The binder covers a surface formed mostly by β-strands of a SnoaL-like domain-containing protein from Palleronia, together with neighbouring loops. Hydrophobic side chains line much of this surface, and arginines flank it.

Target sequence: MPEIDFQSWIDARSKSFFDYDFDKHLTLVHLPFAIATRTAVFVVEDEDKLRVGFNAWSDMLKSQRATDMICTARKVDPIGDDMIAGTFDTEILRGAVRVCNPYRSTATLRKVDGTWKAISIANGLMNSTWPFVLPNVDRDSGGQELIWTGDTDPTGENDG

Starting binder, a 64-residue minibinder: SKMTPKEAKKEMKEIFEELKEKGKLTMATFAAELAKVAGDDPALLKAHAETIKELRDEIEEAEQ

Structure prediction before any mutation:
């Protein structure tokens, strides 16, 4: 019998970013944590490196005035008794407008001391540097093509 | 005591071919094999994630 609702897990992860709740986020992620984008690999070995990535993503959502980060589970596969893999699509919205193109990710979760934590994610982003300061979903672009508002530069490392 | 990153990449490419041959290759099944082999070793996790990145397009084609 599955002991986890993957949709509930990924919803909690999304909420943690909007709430700036790193303590909650840390309960959802195992360390070391591996991330594969389409262009690069990152291994997050410690809490400080995870916090840098968490803060950057949360700051991105705020700077883009995102109202929703909707992660929809598409397929969940149990893997033995204590692991699952969940494939999900992400939509980041400002009201009815997409902040970026939707992208697909697969998270692998392991049950650690009764708590389900992500040990890896392969996402559909093209981001090639850590932390991710904006989502890049274009296959051939290393740059960021998000909306320019004129009030705040949504790109670059200084948005932090 | 554990395999090297080079040995891990070789094993994961063999697993890739096996899953593909059996019609079971998805990002989920492949990423799960990464997790089983790598455990908590950062170097092995890196090697396996690099293999996913290298084979990403083929994995996505197989899912179609």
């Amino acid at each position: 019998m599955p002991e986890i609702d993957f949709q509930s897990w990924i919803d909690a992860r999304s909420k943690s970013f909007f709430d700036y709740d790193f303590d909650k986020h840390l309960t959802l992620v195992h360390l070391p944590f591996a991330i594969a984008t389409r262009t690069a690999v990152f291994v997050v070995e410690d809490e400080d490196k995870l916090r840098v990535g968490f803060n950057a993503w949360s700051d991105m959502l705020k700077s883009q005035r995102a109202t929703d980060m909707i992660c929809t589970a598409r397929k969940v596969d149990p893997i033995g008794d204590d692991m699952i893999a969940g494939t999900f699509d992400t939509e980041i919205l400002r009201g009815a407008v997409r902040v970026c193109n939707p992208y697909r990710s697969t998270a692998t979760l392991r049950k650690v001391d009764g708590t389900w934590k992500a040990i890896s994610i392969a996402n559909g982003l093209m981001n090639s540097t850590w932390p991710f300061v904006l989502p890049n979903v274009d296959r051939d672009s290393g740059g960021q093509e998000l909306i320019w508002t004129g009030d705040t530069d949504p790109t670059g490392e200084n948005d932090g | 005591s554990k395999m090297t990153p080079k040995e891990a990449k070789k094993e994961m490419k063999e697993i890739f071919e096996e899953l593909k041959e059996k019609g079971k290759l998805t990002m989920a099944t492949f990423a799960a094999e990464l997790a089983k082999v790598a455990g908590d070793d950062p170097a092995l996790l890196k090697a396996h994630a690099e293999t996913i990145k290298e084979l990403r397009d083929e994995i996505e084609e197989a899912e179609q």

All structures and binding effects described here are computed from models of the complex, not measured. In the starting model, Met27, Ala32 and Lys36 of binder helix 2 rest on the target strands, and Asp40 in the following loop pairs with target Arg110. Helix 3 runs past target Pro32, Val43 and Val41 to the loop bearing Arg38. Each candidate carries one or two binder substitutions and is compared with the parent sequence, the best design up to that point.

The first candidate, M27K with D40W, is predicted to diminish binding sharply. Met27 packs against target Thr106 and Ala122, and Asp40 forms a salt bridge with target Arg110, but the candidate has no reliable docked arrangement. Charging a nonpolar contact or removing the ion pair could each be responsible.

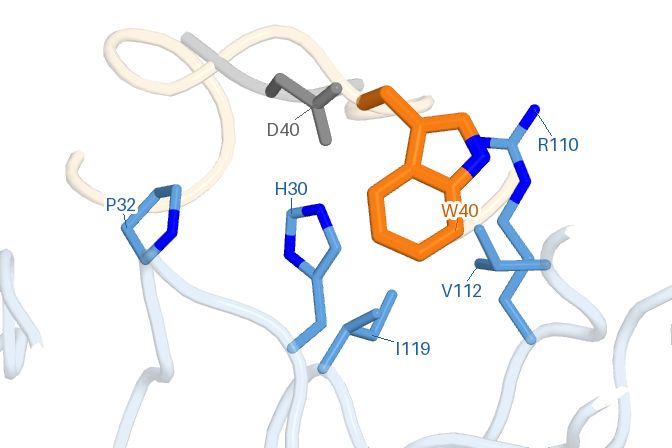
D40W near target His30, Pro32 and Arg110, with the old side chain gray, the new one orange and target residues blue. Only one of the repeated predictions is pictured each time, with dashes for its possible hydrogen bonds; a bond that most other predictions lack is treated as absent in the text.

A32L is predicted to boost binding. From helix 2, alanine reaches only target Ile79, whereas leucine also meets Asp77, Met83, Ile84 and Ala85. The larger aliphatic group probably fills a mostly hydrophobic patch, outweighing a lost contact between binder Leu45 and target Ala34. This candidate becomes the parent sequence.

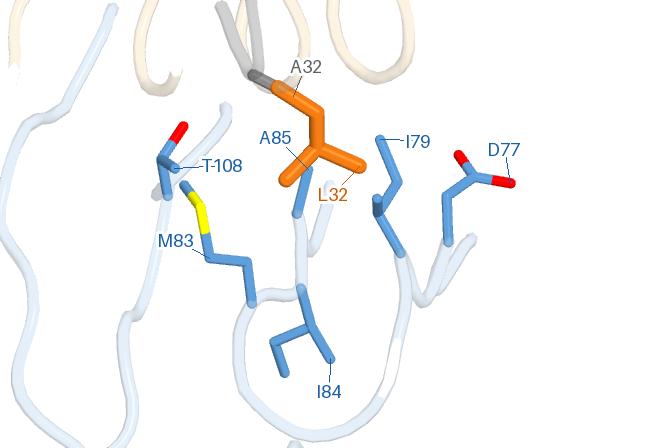
A32L among target Asp77, Ile79, Met83, Ile84 and Ala85.

With D57E, predicted binding diminishes greatly. Asp57 of helix 3 only grazes target Arg38 in the current parent, yet adding one methylene leaves the complex without a dependable model. The charge is unchanged, and so slight a contact does not explain the loss.

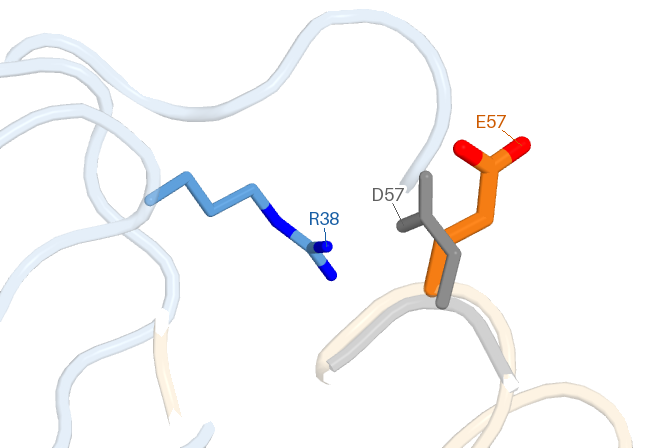
D57E beside target Arg38.

Pairing D40E with R56K is also expected to diminish binding severely. Both charges are retained, but the binder's placement becomes uncertain. Asp40's salt bridge may depend on side-chain length, or lysine may fail to reproduce the hydrogen bond from Arg56, on helix 3, to the backbone of target Asn123.

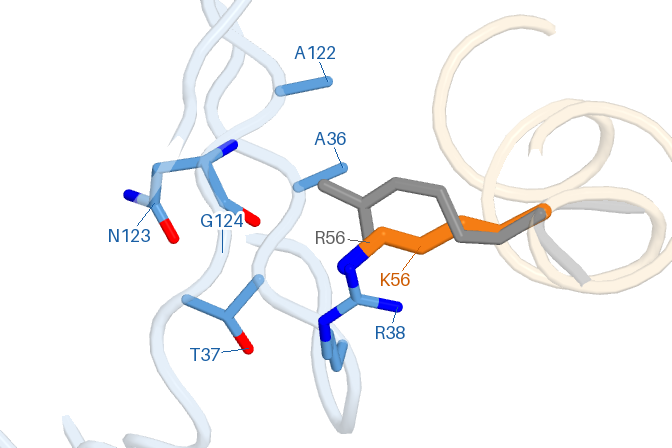
R56K, overlaid on the parent's pose, near target Arg38 and Asn123.

For D57Q, the prediction is strongly diminished binding. Again no convincing complex emerges. Glutamine and glutamate differ in charge but share their length, suggesting that this position near target Arg38 prefers the shorter aspartate.

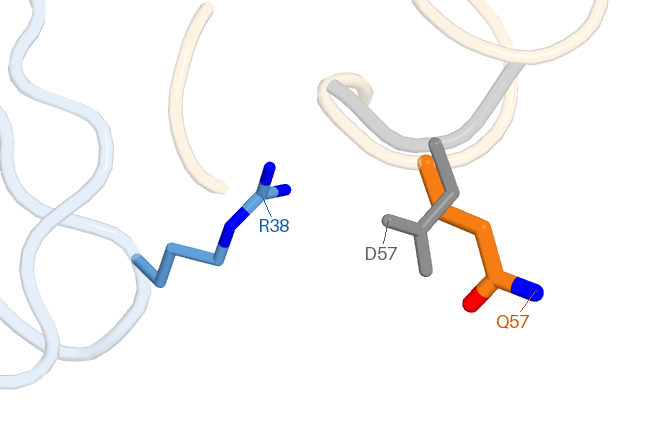
D57Q beside target Arg38.

L45M and E60L, both on helix 3, are together predicted to diminish binding. Methionine extends Leu45's contact with target Pro32 to Phe33 and Ala34, while Leu60 gives up the salt bridge to target Arg38 and finds no lasting partner. The lost ion pair plausibly outweighs the added packing, although neither substitution is tested alone.

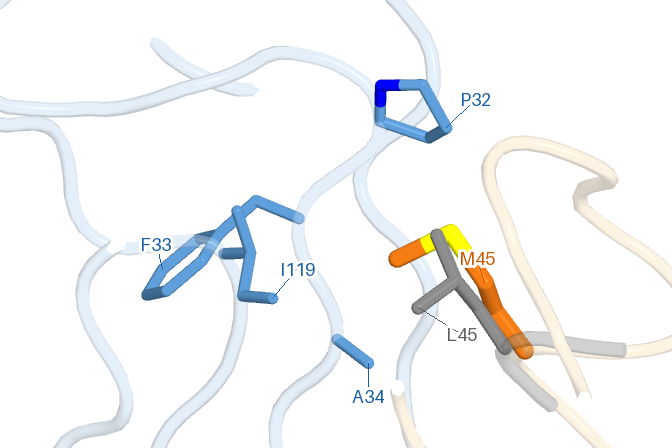
L45M against target Pro32, Phe33 and Ala34.

A large drop in predicted binding follows K36Y with E50Y. In the parent, Lys36 brushes target Ile79 and Met83, and Glu50 lies against target Val41. The candidate cannot be placed with confidence, perhaps because one or both rigid rings fit poorly where flexible chains sat.

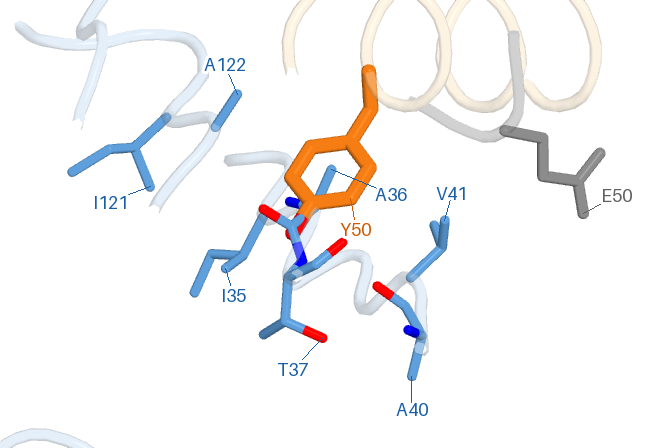
E50Y, overlaid on the parent's pose, near target Ala40 and Val41.

The combination of A31Q and R56E is predicted to diminish binding markedly. Ala31 of helix 2 lightly contacts target Thr108, and Arg56 lies close to the like-charged target Arg38. Charge reversal might seem helpful, but no reliable complex results. Glutamate cannot donate arginine's hydrogen bond, and glutamine may be too large.

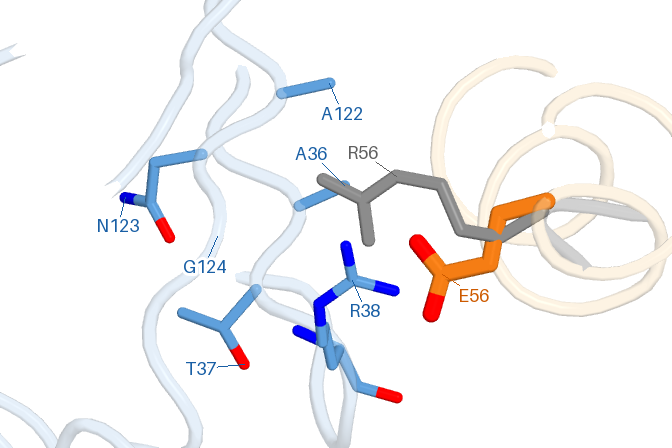
R56E, overlaid on the parent's pose, near target Arg38 and Asn123.

Introducing A31H and A49F greatly diminishes predicted binding. The two alanines face target Thr108 and Val41, respectively, and with rings in their place the docking is unresolved. Either could hold its helix away from the strands.

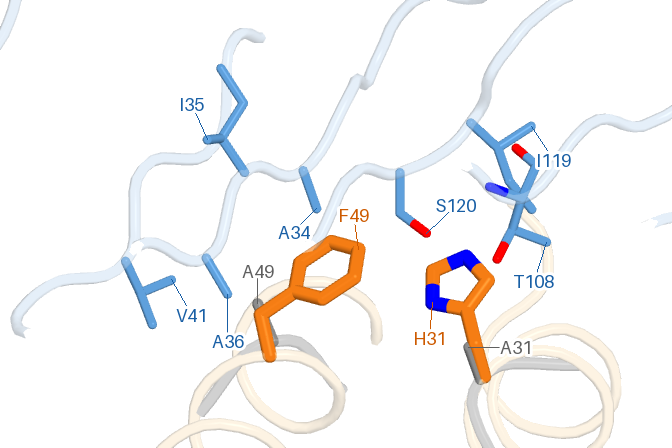
A49F and A31H, overlaid on the parent's pose, near target Ala34, Val41 and Thr108.

D40N is predicted to leave binding essentially unchanged. The salt bridge to target Arg110 becomes a hydrogen bond, so a polar group of the same size appears to suffice without the charge. The parent keeps Asp40.

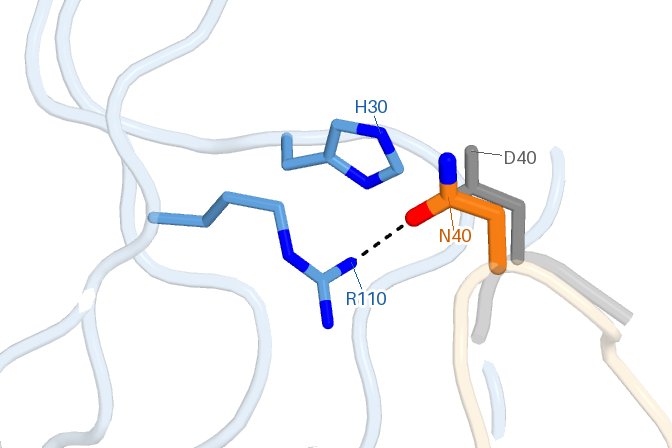
D40N beside target His30 and Arg110.

The candidate bearing A31Y and K36H is expected to diminish binding substantially. Light contacts from helix 2 to target Thr108, Ile79 and Met83 give way to an uncertain complex. Crowding at position 31 would fit the glutamine and histidine results, but each includes a second substitution.

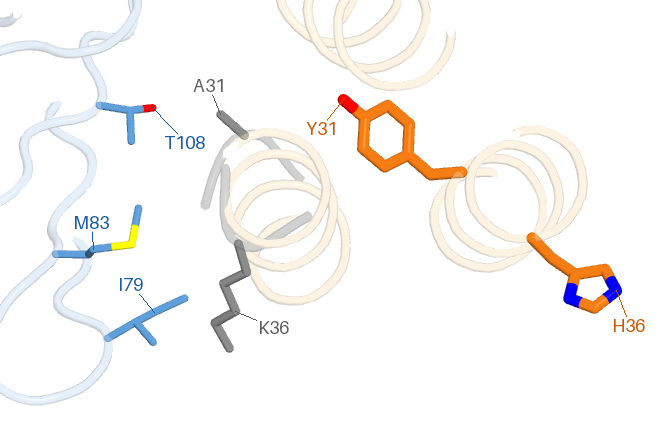
K36H and A31Y, overlaid on the parent's pose, near target Ile79, Met83 and Thr108.

On its own, R56S is predicted to diminish binding steeply. Arginine packs against target Arg38 and hydrogen-bonds to the Asn123 backbone, whereas serine makes no persistent contact. These interactions apparently outweigh any repulsion between the arginines, consistent with the lysine and glutamate candidates.

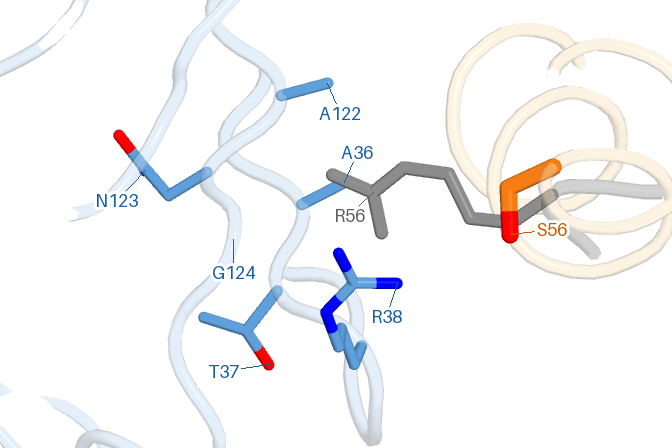
R56S near target Arg38 and Asn123.

When E33Y accompanies D40E, modelled binding is much diminished. The binder shifts on the target. Tyr33 loses glutamate's marginal contact with target Ile79, and Glu40 lies against target His30 instead of pairing with Arg110. A short side chain may be needed at position 40, though E33Y could also drive the shift.

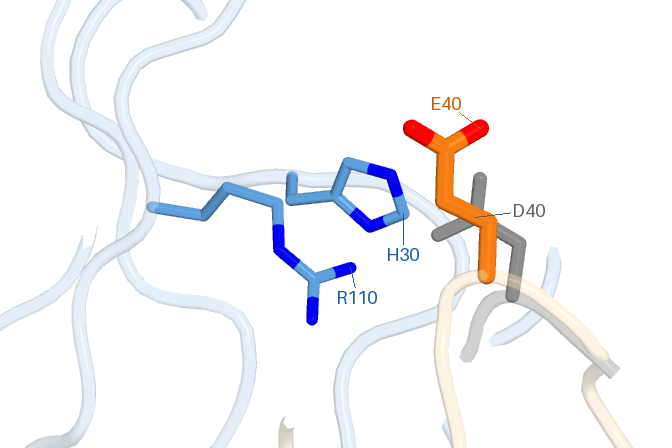
D40E beside target His30 and Arg110.

E17K together with K46R is predicted to boost binding. Position 17, on helix 1, has no sustained target contact either way, and Arg46 of helix 3 rests on target Val43 as lysine does. The contacts therefore do not explain the gain. Both substitutions join A32L in the parent sequence.

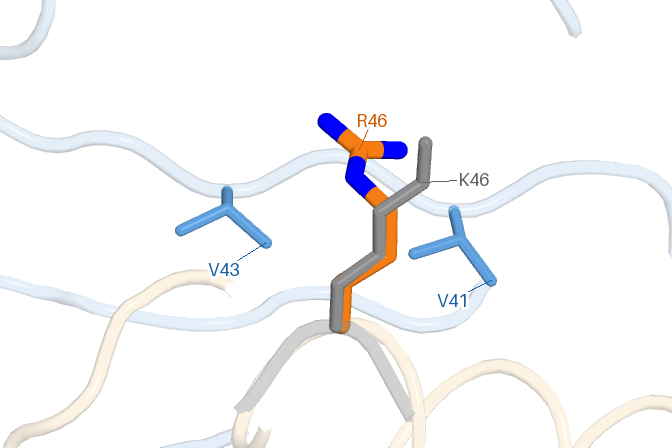
K46R near target Val41 and Val43.

Predicted binding is boosted by A31S with K53L. Ser31 lightly contacts target Thr106 as well as Thr108, and Leu53 retains lysine's packing along target Arg38, Thr39, Ala40 and Val41. Binder Ala35 and Leu45 regain contact with target Ile119 and Ala34, respectively. Leucine may help by removing a positive charge beside Arg38, and serine may suit the polar threonines, but their contributions cannot be separated. Both are carried forward.

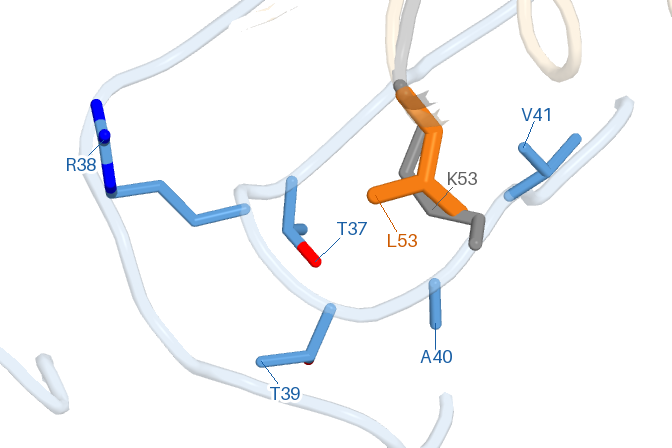
K53L along target Arg38, Thr39, Ala40 and Val41.

Combining P42H and A49F is predicted to diminish binding heavily. Pro42, early in helix 3, sits against target Pro32 and Glu45, and Ala49 against target Val41. No trustworthy arrangement is found for the candidate, as with the earlier phenylalanine at position 49, although losing the rigid proline may also matter.

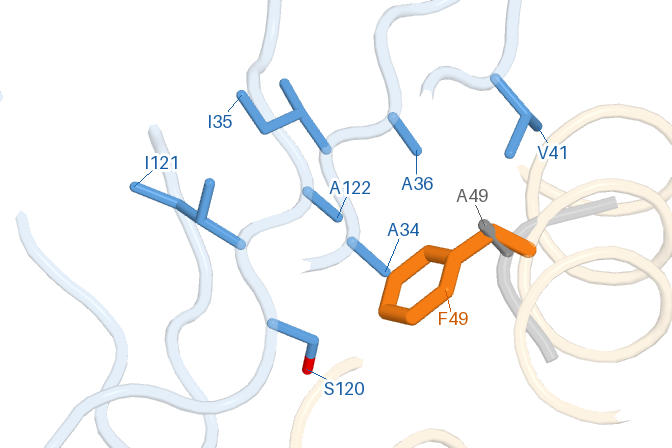
A49F near target Ala34, Ala36 and Val41.

S31G brings a large fall in predicted binding. Glycine keeps only a faint contact with target Thr108, and binder Leu45 loses target Ala34. Alanine is tolerated with similarly little contact, so glycine's tendency to destabilize helices is a more plausible cause.

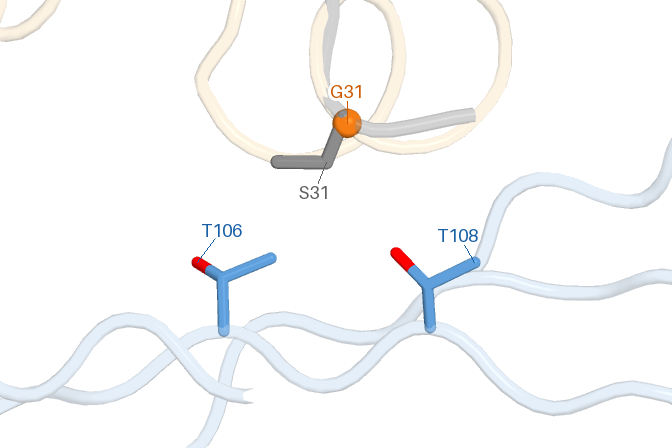
S31G opposite target Thr106 and Thr108.

The single substitution A49W is predicted to diminish binding greatly. Tryptophan reaches target Ala34 and Ser120 as well as Val41, and other contacts rearrange. Binder Asp40, Leu45 and Arg46 gain partners, while Ala28, Asp40 and Pro42 lose target Ala85, His30 and Pro32, respectively. The large ring probably disturbs the seating of both helices, in keeping with the phenylalanine candidates.

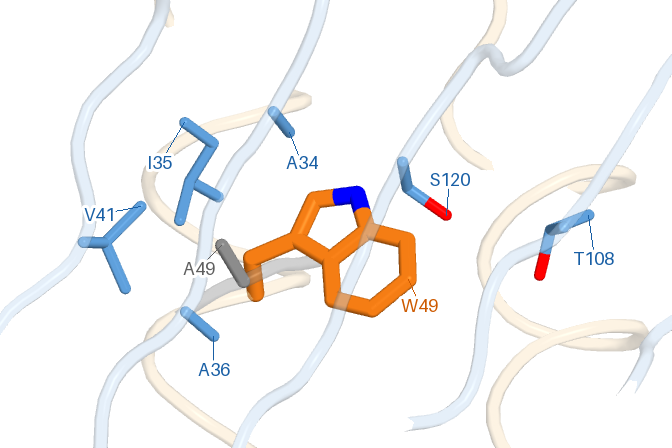
A49W among target Ala34, Val41 and Ser120.

The best design overall carries E17K, A31S, A32L, K46R and K53L. It is predicted to bind far better than the starting binder, and its interface is modelled with confidence.

Final binder: SKMTPKEAKKEMKEIFKELKEKGKLTMATFSLELAKVAGDDPALLRAHAETILELRDEIEEAEQ

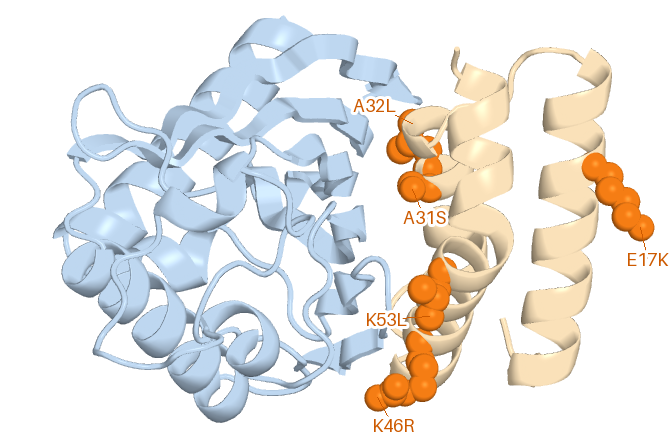
The final complex, with the target pale blue, the binder pale orange and side chains that differ from the start as orange spheres.

The predictions favor a binder with aliphatic side chains fitted closely to the target strands. Leucine at position 32 covers the target patch around Ile79, Met83 and Ala85, the clearest gain from a single substitution. The favored design also sets Met27 against target Thr106 and Ala122, Pro42 and Leu45 against target Pro32, and Leu53 along the target segment from Arg38 to Val41. Small residues are preferred at two positions, alanine at 49 and serine or alanine at 31.

The polar contacts appear sensitive to geometry. The models favor aspartate or asparagine at binder position 40 for target Arg110, and arginine at 56 for the target Asn123 backbone. Asp57 and, less certainly, Glu60 are worth keeping, since both form salt bridges with target Arg38 in the final complex. The predictions argue against aromatic bulk at 49, glycine at 31, replacing Arg56 and lengthening Asp57. Large residues at 31, rings at 36 and glutamate at 40 are also suspect, though they appear only alongside other substitutions.